How can a small helical protein grip exposed β-strands where nonpolar side chains sit among charged and hydroxyl-bearing ones? Covering nonpolar surface is generally favorable, but polar groups that lose their water need new partners. This is the problem posed by the target, an archaeal formylmethanofuran dehydrogenase subunit E domain-containing protein.

Target sequence: MSVKMKSIDINELNIDELIEKGIAFHGHLGPFLVVGIKMGIIALKELNSSGYSDMSVLVETGTTPPISCLTDGIQVSTGCTLGKGNIKVITNKKPKAVFTREGKTLAIELKSEILRKIQKSGAVEESAGRIAKMTDEELFNAKVIFNSKREEEGE

Starting 65-residue minibinder: GYNPSKDLLKTIMAIVEHYMKDNPDDKEGKKYLKQAKELKKKDKDGEYMDEIYDLLAKVLDIAYP

In silico complex, binder last:
Amino acid sequence: MSVKMKSIDINELNIDELIEKGIAFHGHLGPFLVVGIKMGIIALKELNSSGYSDMSVLVETGTTPPISCLTDGIQVSTGCTLGKGNIKVITNKKPKAVFTREGKTLAIELKSEILRKIQKSGAVEESAGRIAKMTDEELFNAKVIFNSKREEEGE
Amino acid sequence: GYNPSKDLLKTIMAIVEHYMKDNPDDKEGKKYLKQAKELKKKDKDGEYMDEIYDLLAKVLDIAYP
């Protein structure tokens, strides 16, 4: 690449600013937009990624809203984009994304009870606000499912 | 340098190889490992990213259902 890519400073991440960017990109505030933003934040920190081109994402939601809107949230928070080819969406009907960087693979899935609560709520913006305030542990099953560096002694 | 296509293929192969240690007769695992090796030969600059992502999804389905 002949042009230097920007870097996300994981120590300067601000969820309120990312939500505002998300609304500007996505067109409205919804709970799955916020879910995706939070997934991306976890992934940047866990993988120590500078974002943009420095990570790859597989999203398992398919492209049917509202659940698929978390894809937009991930793009906003991580800078991984369809145009750069480092995010891909497949139809697996799961509110789940898999993040990969330098041999480390992180899977993040929205907990079933949280998904059910969002789907039953009629107050979309209120639901988004609630999601924004919840802890990652309340919202997600998040696990490093593979790390080749721990299996390669003496790298 | 992070190289997404090379890193993904290295990750795919490592996951499948780990899976196959516990599942040596799994025909899907053997097929995916072969596909990963072929993609590693063919892909120079990420022109096979769609195929690489499709393979990652398949490997994750068998290894982490």
């Amino acid at each position: 690449m002949s042009v230097k890519m920007k870097s996300i400073d994981i120590n300067e991440l601000n969820i309120d600013e990312l939500i505002e960017k998300g609304i500007a990109f996505h067109g409205h505030l919804g709970p799955f937009l916020v879910v995706g933003i939070k997934m991306g934040i976890i992934a940047l920190k866990e993988l120590n990624s500078s974002g943009y081109s420095d990570m790859s994402v597989l999203v398992e939601t398919g492209t049917t809203p509202p659940i698929s809107c978390l894809t937009d949230g991930i793009q906003v928070s991580t800078g991984c984009t369809l145009g750069k080819g480092n995010i891909k969406v497949i139809t697996n009907k799961k509110p789940k994304a898999v993040f990969t960087r330098e041999g480390k693979t992180l899977a993040i899935e929205l907990k079933s009870e949280i998904l059910r609560k969002i789907q039953k709520s009629g107050a979309v913006e209120e639901s988004a606000g609630r999601i924004a305030k919840m802890t990652d542990e309340e919202l997600f099953n998040a696990k490093v499912i593979f790390n080749s560096k721990r299996e390669e002694e003496g790298e | 340098g992070y190289n997404p296509s090379k890193d993904l293929l290295k990750t795919i192969m490592a996951i499948v190889e780990h899976y196959m240690k516990d599942n040596p007769d799994d025909k899907e695992g053997k097929k995916y490992l072969k596909q990963a090796k072929e993609l590693k030969k063919k892909d120079k600059d990420g022109e096979y990213m769609d195929e690489i992502y499709d393979l990652l999804a398949k490997v994750l389905d068998i290894a982490y259902p």

All structures and outcomes here come from computation, with no experiment behind them. Each candidate is made from, and compared with, the current lead, initially the starting design. Residues belong to the binder unless marked as the target's.

Should the L60E/D61N candidate be considered a downgrade from the current lead?

Prediction: No, essentially a lateral move, and it is not kept. In helix 3, Leu60 packs against target Val98. Glu60 instead forms a salt bridge with target Lys96 but sits near the target's own Glu60, while Asn61 gains hydrogen bonds to target Asn92 and Lys94. The new bonds may just offset the repulsion and lost packing.

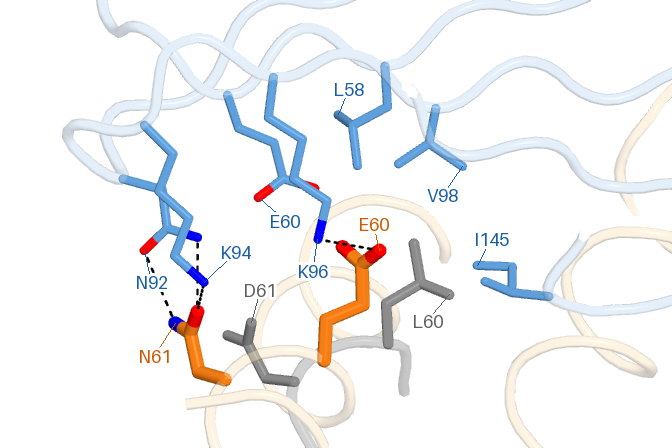
L60E/D61N, with old side chains gray, new ones orange, and target residues including Glu60, Asn92, Lys96 and Val98 blue. Here and below, any dashes link polar atoms that lie close in one sampled model; only those that persist from model to model count as bonds in the text.

Is the binder improved by T11Y/Y53N?

Prediction: It appears not; modelled binding worsens greatly. In the lead, Thr11 in helix 1 touches target Thr100, and Tyr53 in helix 3 covers target Ser56, Leu58, Asn86 and Lys88. The candidate cannot be placed reliably, so crowding at 11 and loss of the ring at 53 are only possible causes.

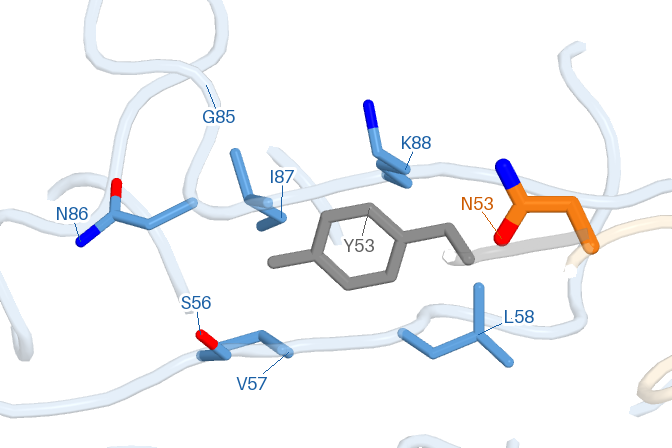
Y53N beside target Ser56, Leu58, Asn86 and Lys88.

Can I order L8D/D54E without worrying about losing binding?

Prediction: No, binding likely drops. Leu8 in helix 1 rests against target Ser56 and Thr100, whereas Asp8 offers just a hydrogen bond to that serine. Glu54 still touches target Lys88 but loses the salt bridge made by Asp54. Either loss could matter.

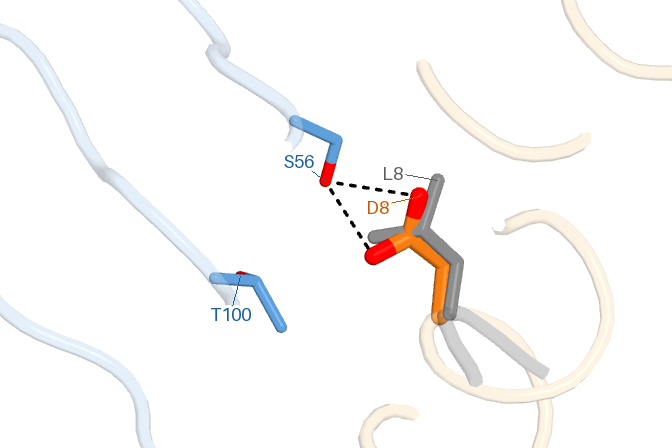
L8D with target Ser56 and Thr100.

Is I15V/A57K a gain, a loss or neutral for binding?

Prediction: A large computed loss, with no dependable bound structure. Valine may shorten the reach of position 15 toward target Phe146. Ala57 grazes target Leu58 and Ile90, nonpolar neighbors that may suit a long, charged lysine poorly.

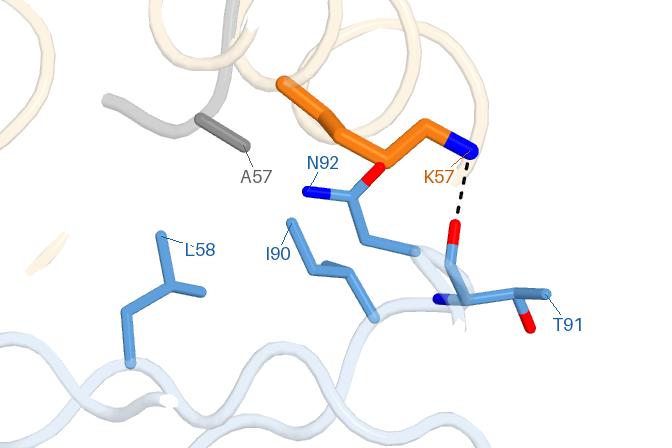
A57K near target Leu58, Ile90 and Asn92.

Would you expect I15T/Y53F to destabilize the complex?

Prediction: No, the complex is likely stabilized, and this becomes the current lead. Phe53 gives up tyrosine's hydrogen bond to the target Asn86 backbone but extends its packing to target Val57 and Ile87. Asp50 gains a backbone hydrogen bond with target Lys88, and Tyr64 reaches target Phe146, which Thr15 now only brushes. A better-seated ring is plausible, though neither mutation is tested alone.

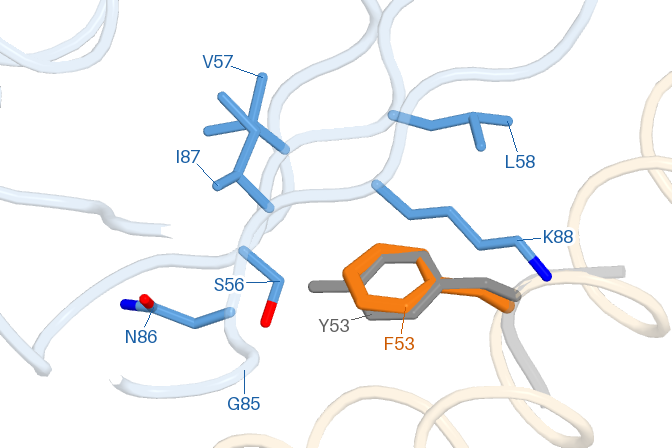
Y53F among target Ser56, Val57, Leu58, Asn86, Ile87 and Lys88.

Is the interaction likely to be reinforced by Y2D/D50V?

Prediction: No, likely undermined. Tyr2, in the opening loop, lies against target loop residues Ser53, Asp54 and Met55, as well as target Arg101 and Glu102; Asp2 finds no lasting partner. Val50 cannot keep the salt bridge to target Lys88. The binder shifts, and Phe53 loses part of its packing.

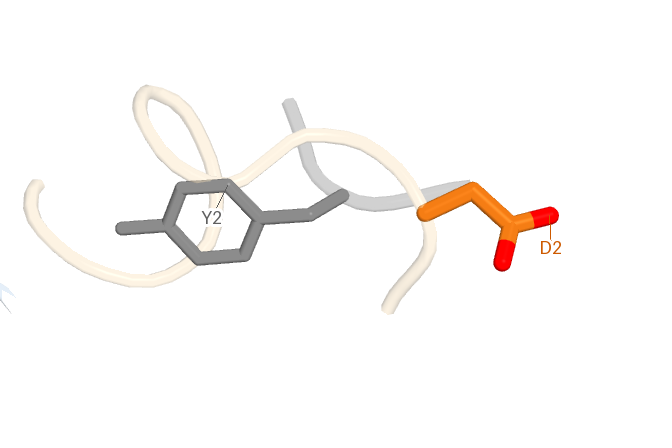
Y2D, with the old binder laid onto the new pose and no target residue close enough to draw.

Does Y2N/T11L count as a downgrade?

Prediction: Yes, a downgrade. Asn2 merely skims target Asp54, again suggesting that a small polar group cannot replace the ring. Leu11 trades target Thr100 for target Thr105 and Phe146, while His18 loses contact with target Phe146 and Glu151.

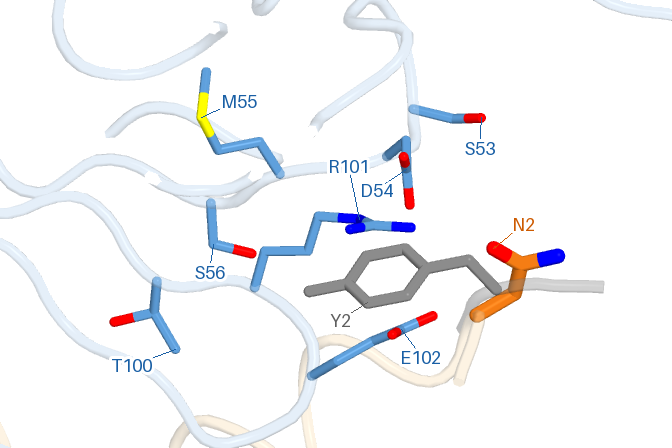
Y2N with target Ser53, Asp54, Met55 and Arg101.

Does D7L/F53L improve the binder?

Prediction: It appears not; expected binding falls steeply, and the pose is uncertain. Leucine's side chain cannot make the hydrogen bond from Asp7, in helix 1, to the target Glu102 backbone. At 53, it may cover the strands less well than a flat ring.

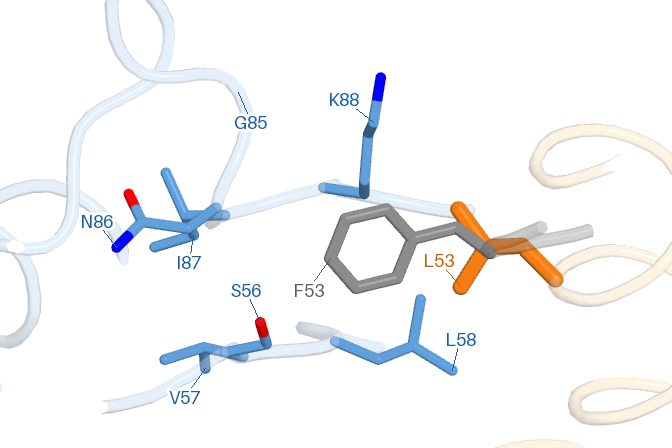
F53L beside target Ser56, Leu58 and Lys88.

Can I order T15I/E38K and expect to retain binding?

Prediction: Yes, modelled binding improves, and this becomes the current lead. Restoring Ile15 recovers packing against target Phe146, a natural partner for a nonpolar side chain. Position 38, in helix 2, has no stable target contact before or after, so contacts cannot explain any contribution it makes.

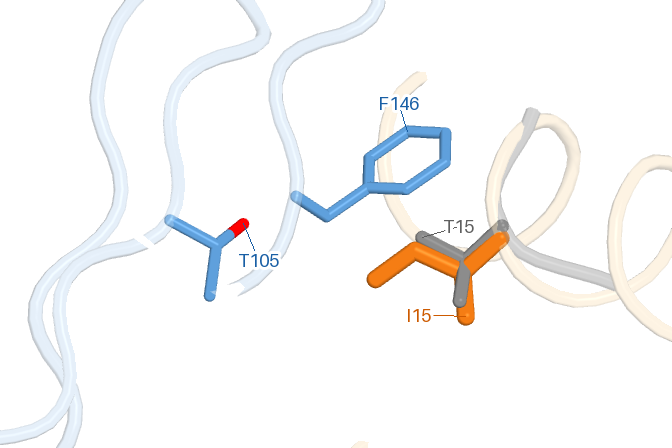
T15I with target Thr105 and Phe146.

Which label fits L8M/F53E: gain, loss or neutral?

Prediction: A large loss, with no trustworthy pose. Glutamate puts a charge where Phe53 covers target Val57, Leu58 and Ile87, probably a costly place to shed water. Met8 may also fit target Ser56 and Thr100 differently from leucine.

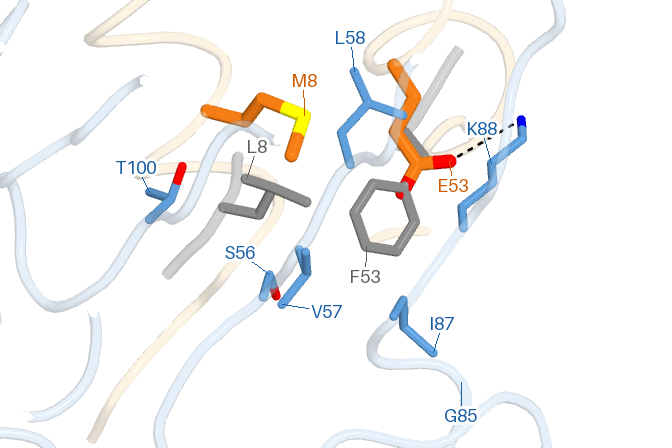
L8M/F53E with target Ser56, Leu58, Lys88 and Thr100.

Would you expect L8N/I15V to destabilize the complex?

Prediction: Yes, likely severely. Asn8 hydrogen-bonds to target Ser56 and Thr100, where leucine packs in the lead, but both Val15 and His18 lose their hold on target Phe146. The added polar bonds apparently fail to repay the lost nonpolar contact.

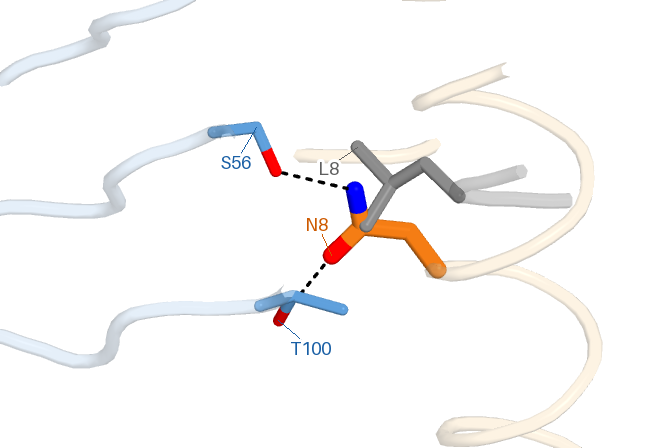
L8N beside target Ser56 and Thr100.

Is K21Q/A57Q likely to reinforce the interaction?

Prediction: No, it is likely badly undermined. Neutral Gln21 cannot keep the salt bridge from Lys21, in helix 1, to target Glu155, and Gln57 brings polar bulk toward target Leu58 and Ile90. Without a reliable pose, both explanations are tentative.

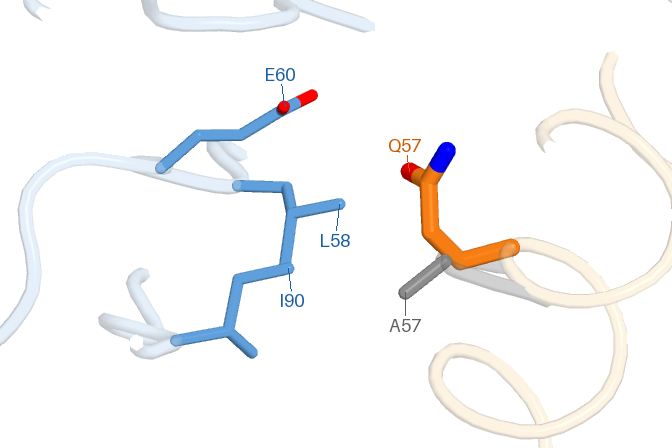
A57Q laid onto the earlier design's pose, with target Leu58, Glu60 and Ile90.

Should L8V/K21E be considered a downgrade?

Prediction: Yes, a large one. The shorter Val8 loses target Thr100 and scarcely reaches target Ser56, while charge reversal at 21 removes the bridge to target Glu155. His18 also leaves target Phe146, suggesting a looser grip along helix 1.

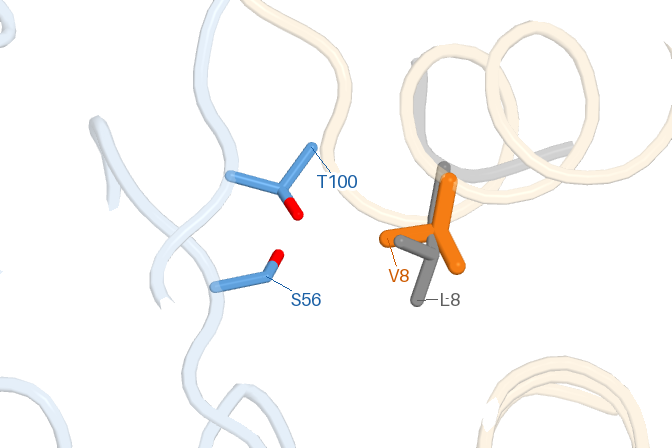
L8V with target Ser56 and Thr100.

Is the binder improved by D7K/L8S?

Prediction: It appears not; computed binding is far weaker, and no convincing pose emerges. Lysine cannot accept Asp7's hydrogen bond from the target Glu102 backbone, and serine probably covers target Ser56 and Thr100 less fully than Leu8.

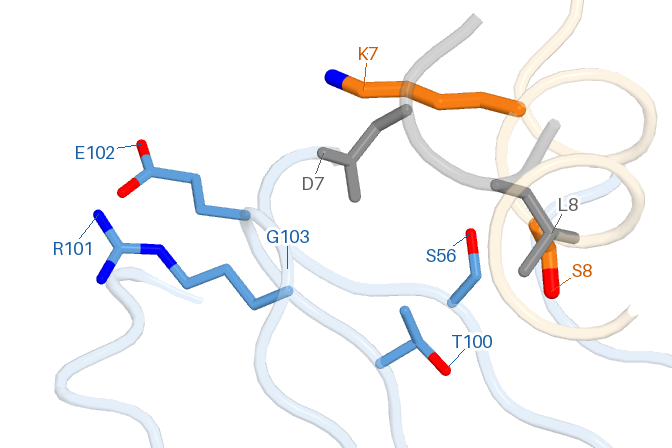
D7K/L8S near target Ser56, Thr100 and Glu102.

Can I order M49L/D50S without fear of weaker binding?

Prediction: No, binding is expected to drop. In helix 3, Leu49 settles against target Gly85, which methionine only grazes. Ser50 keeps the backbone hydrogen bond with target Lys88 but replaces the salt bridge with another hydrogen bond, suggesting that the negative charge matters.

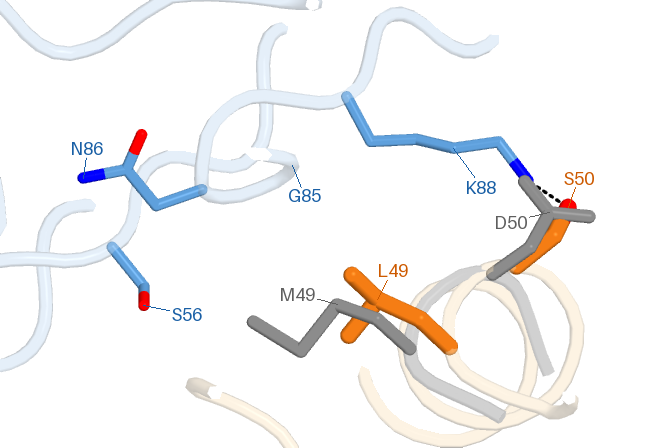
M49L/D50S with target Gly85, Asn86 and Lys88.

Is A57V/Y64F a gain, a loss or neutral?

Prediction: Neutral, so the current lead stays. Val57 turns alanine's glancing contact with target Leu58 and Ile90 into packing. In the closing loop, Phe64 stays against target Ile145 and Phe146 but loses tyrosine's hydrogen bond to the target Ile145 backbone. The effects may cancel, or both may be small.

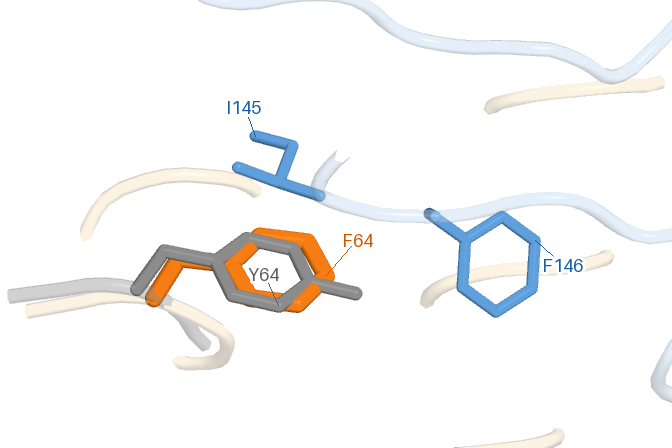
Y64F beside target Ile145 and Phe146.

Would you expect I15L/F53A to destabilize the complex?

Prediction: Yes, it is likely destabilized. Of the ring's broad footprint, Ala53 retains only target Leu58, and position 15 switches from target Phe146 to target Ile145. The binder shifts and Asp54 loses its bridge to target Lys88, consistent with the ring helping to position helix 3.

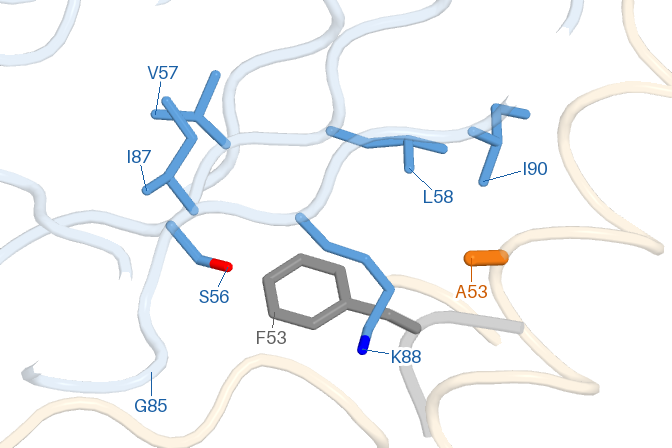
F53A with target Ser56, Leu58, Lys88 and Ile90.

Is the interaction likely to be reinforced by K21R/F53H?

Prediction: No, likely greatly undermined. Arg21 pairs with target Glu151 in place of target Glu155. His53 keeps only target Asn86 and Lys88, losing the strand around target Leu58, so a smaller, more polar ring seems insufficient.

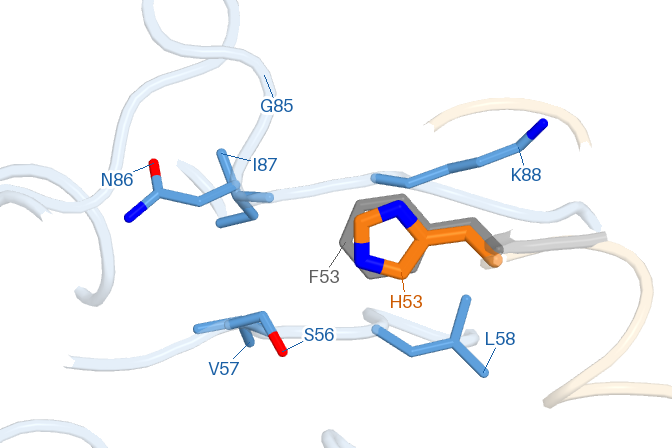
F53H among target Ser56, Leu58, Asn86 and Lys88.

Is L8V/L60F a downgrade from the current lead?

Prediction: Yes, a steep one. Val8 may again fall short of target Thr100, and phenylalanine may crowd the spot where Leu60 meets target Val98. The pose is too uncertain to confirm either idea.

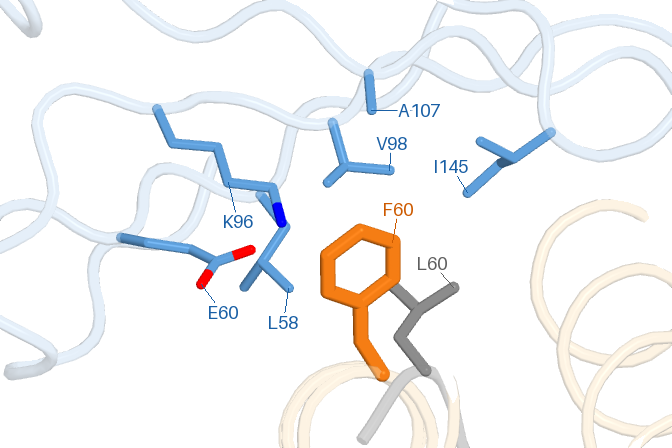
L60F near target Leu58, Lys96, Val98 and Ile145.

The best design overall is the T15I/E38K candidate. Because position 15 returns to isoleucine, it differs from the start only by E38K/Y53F. Its predicted binding is far better than the starting design's, and its interface is modelled with confidence.

Final sequence: GYNPSKDLLKTIMAIVEHYMKDNPDDKEGKKYLKQAKKLKKKDKDGEYMDEIFDLLAKVLDIAYP

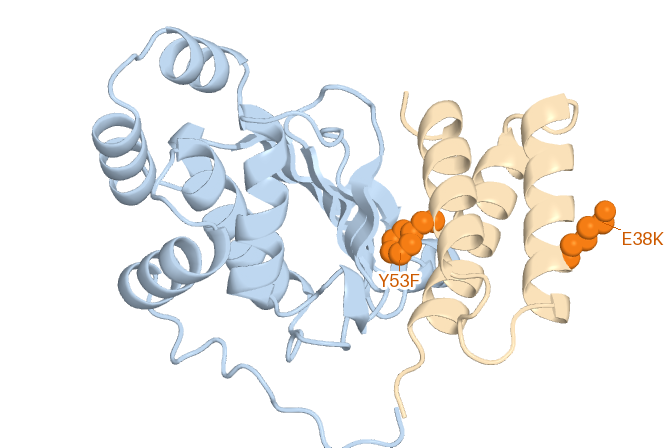
The final complex, with the target pale blue, the binder pale orange and the E38K/Y53F side chains as orange spheres.

The predictions favor a binder that lays phenylalanine at 53 across the target strands bearing Leu58 and Lys88, with Leu56 and Leu60 covering target Leu58 and Val98. On helix 1, they favor Leu8 against target Ser56 and Thr100, and Ile15, alongside Ala14 and His18, against target Phe146. Aromatic rings at 2 and 64 extend the packing at either end of the chain.

Around this core, the favored polar residues have specific partners: Asp50 and Asp54 pair with target Lys88, Lys21 with target Glu155, and Asp7 with the target Glu102 backbone. Since the mutations come in pairs, each preference remains an inference. With that caution, the predictions argue against smaller or polar replacements at 2, 8 and 53, a shorter side chain at 15, long polar ones at 57, and removing the charges at 21 and 50.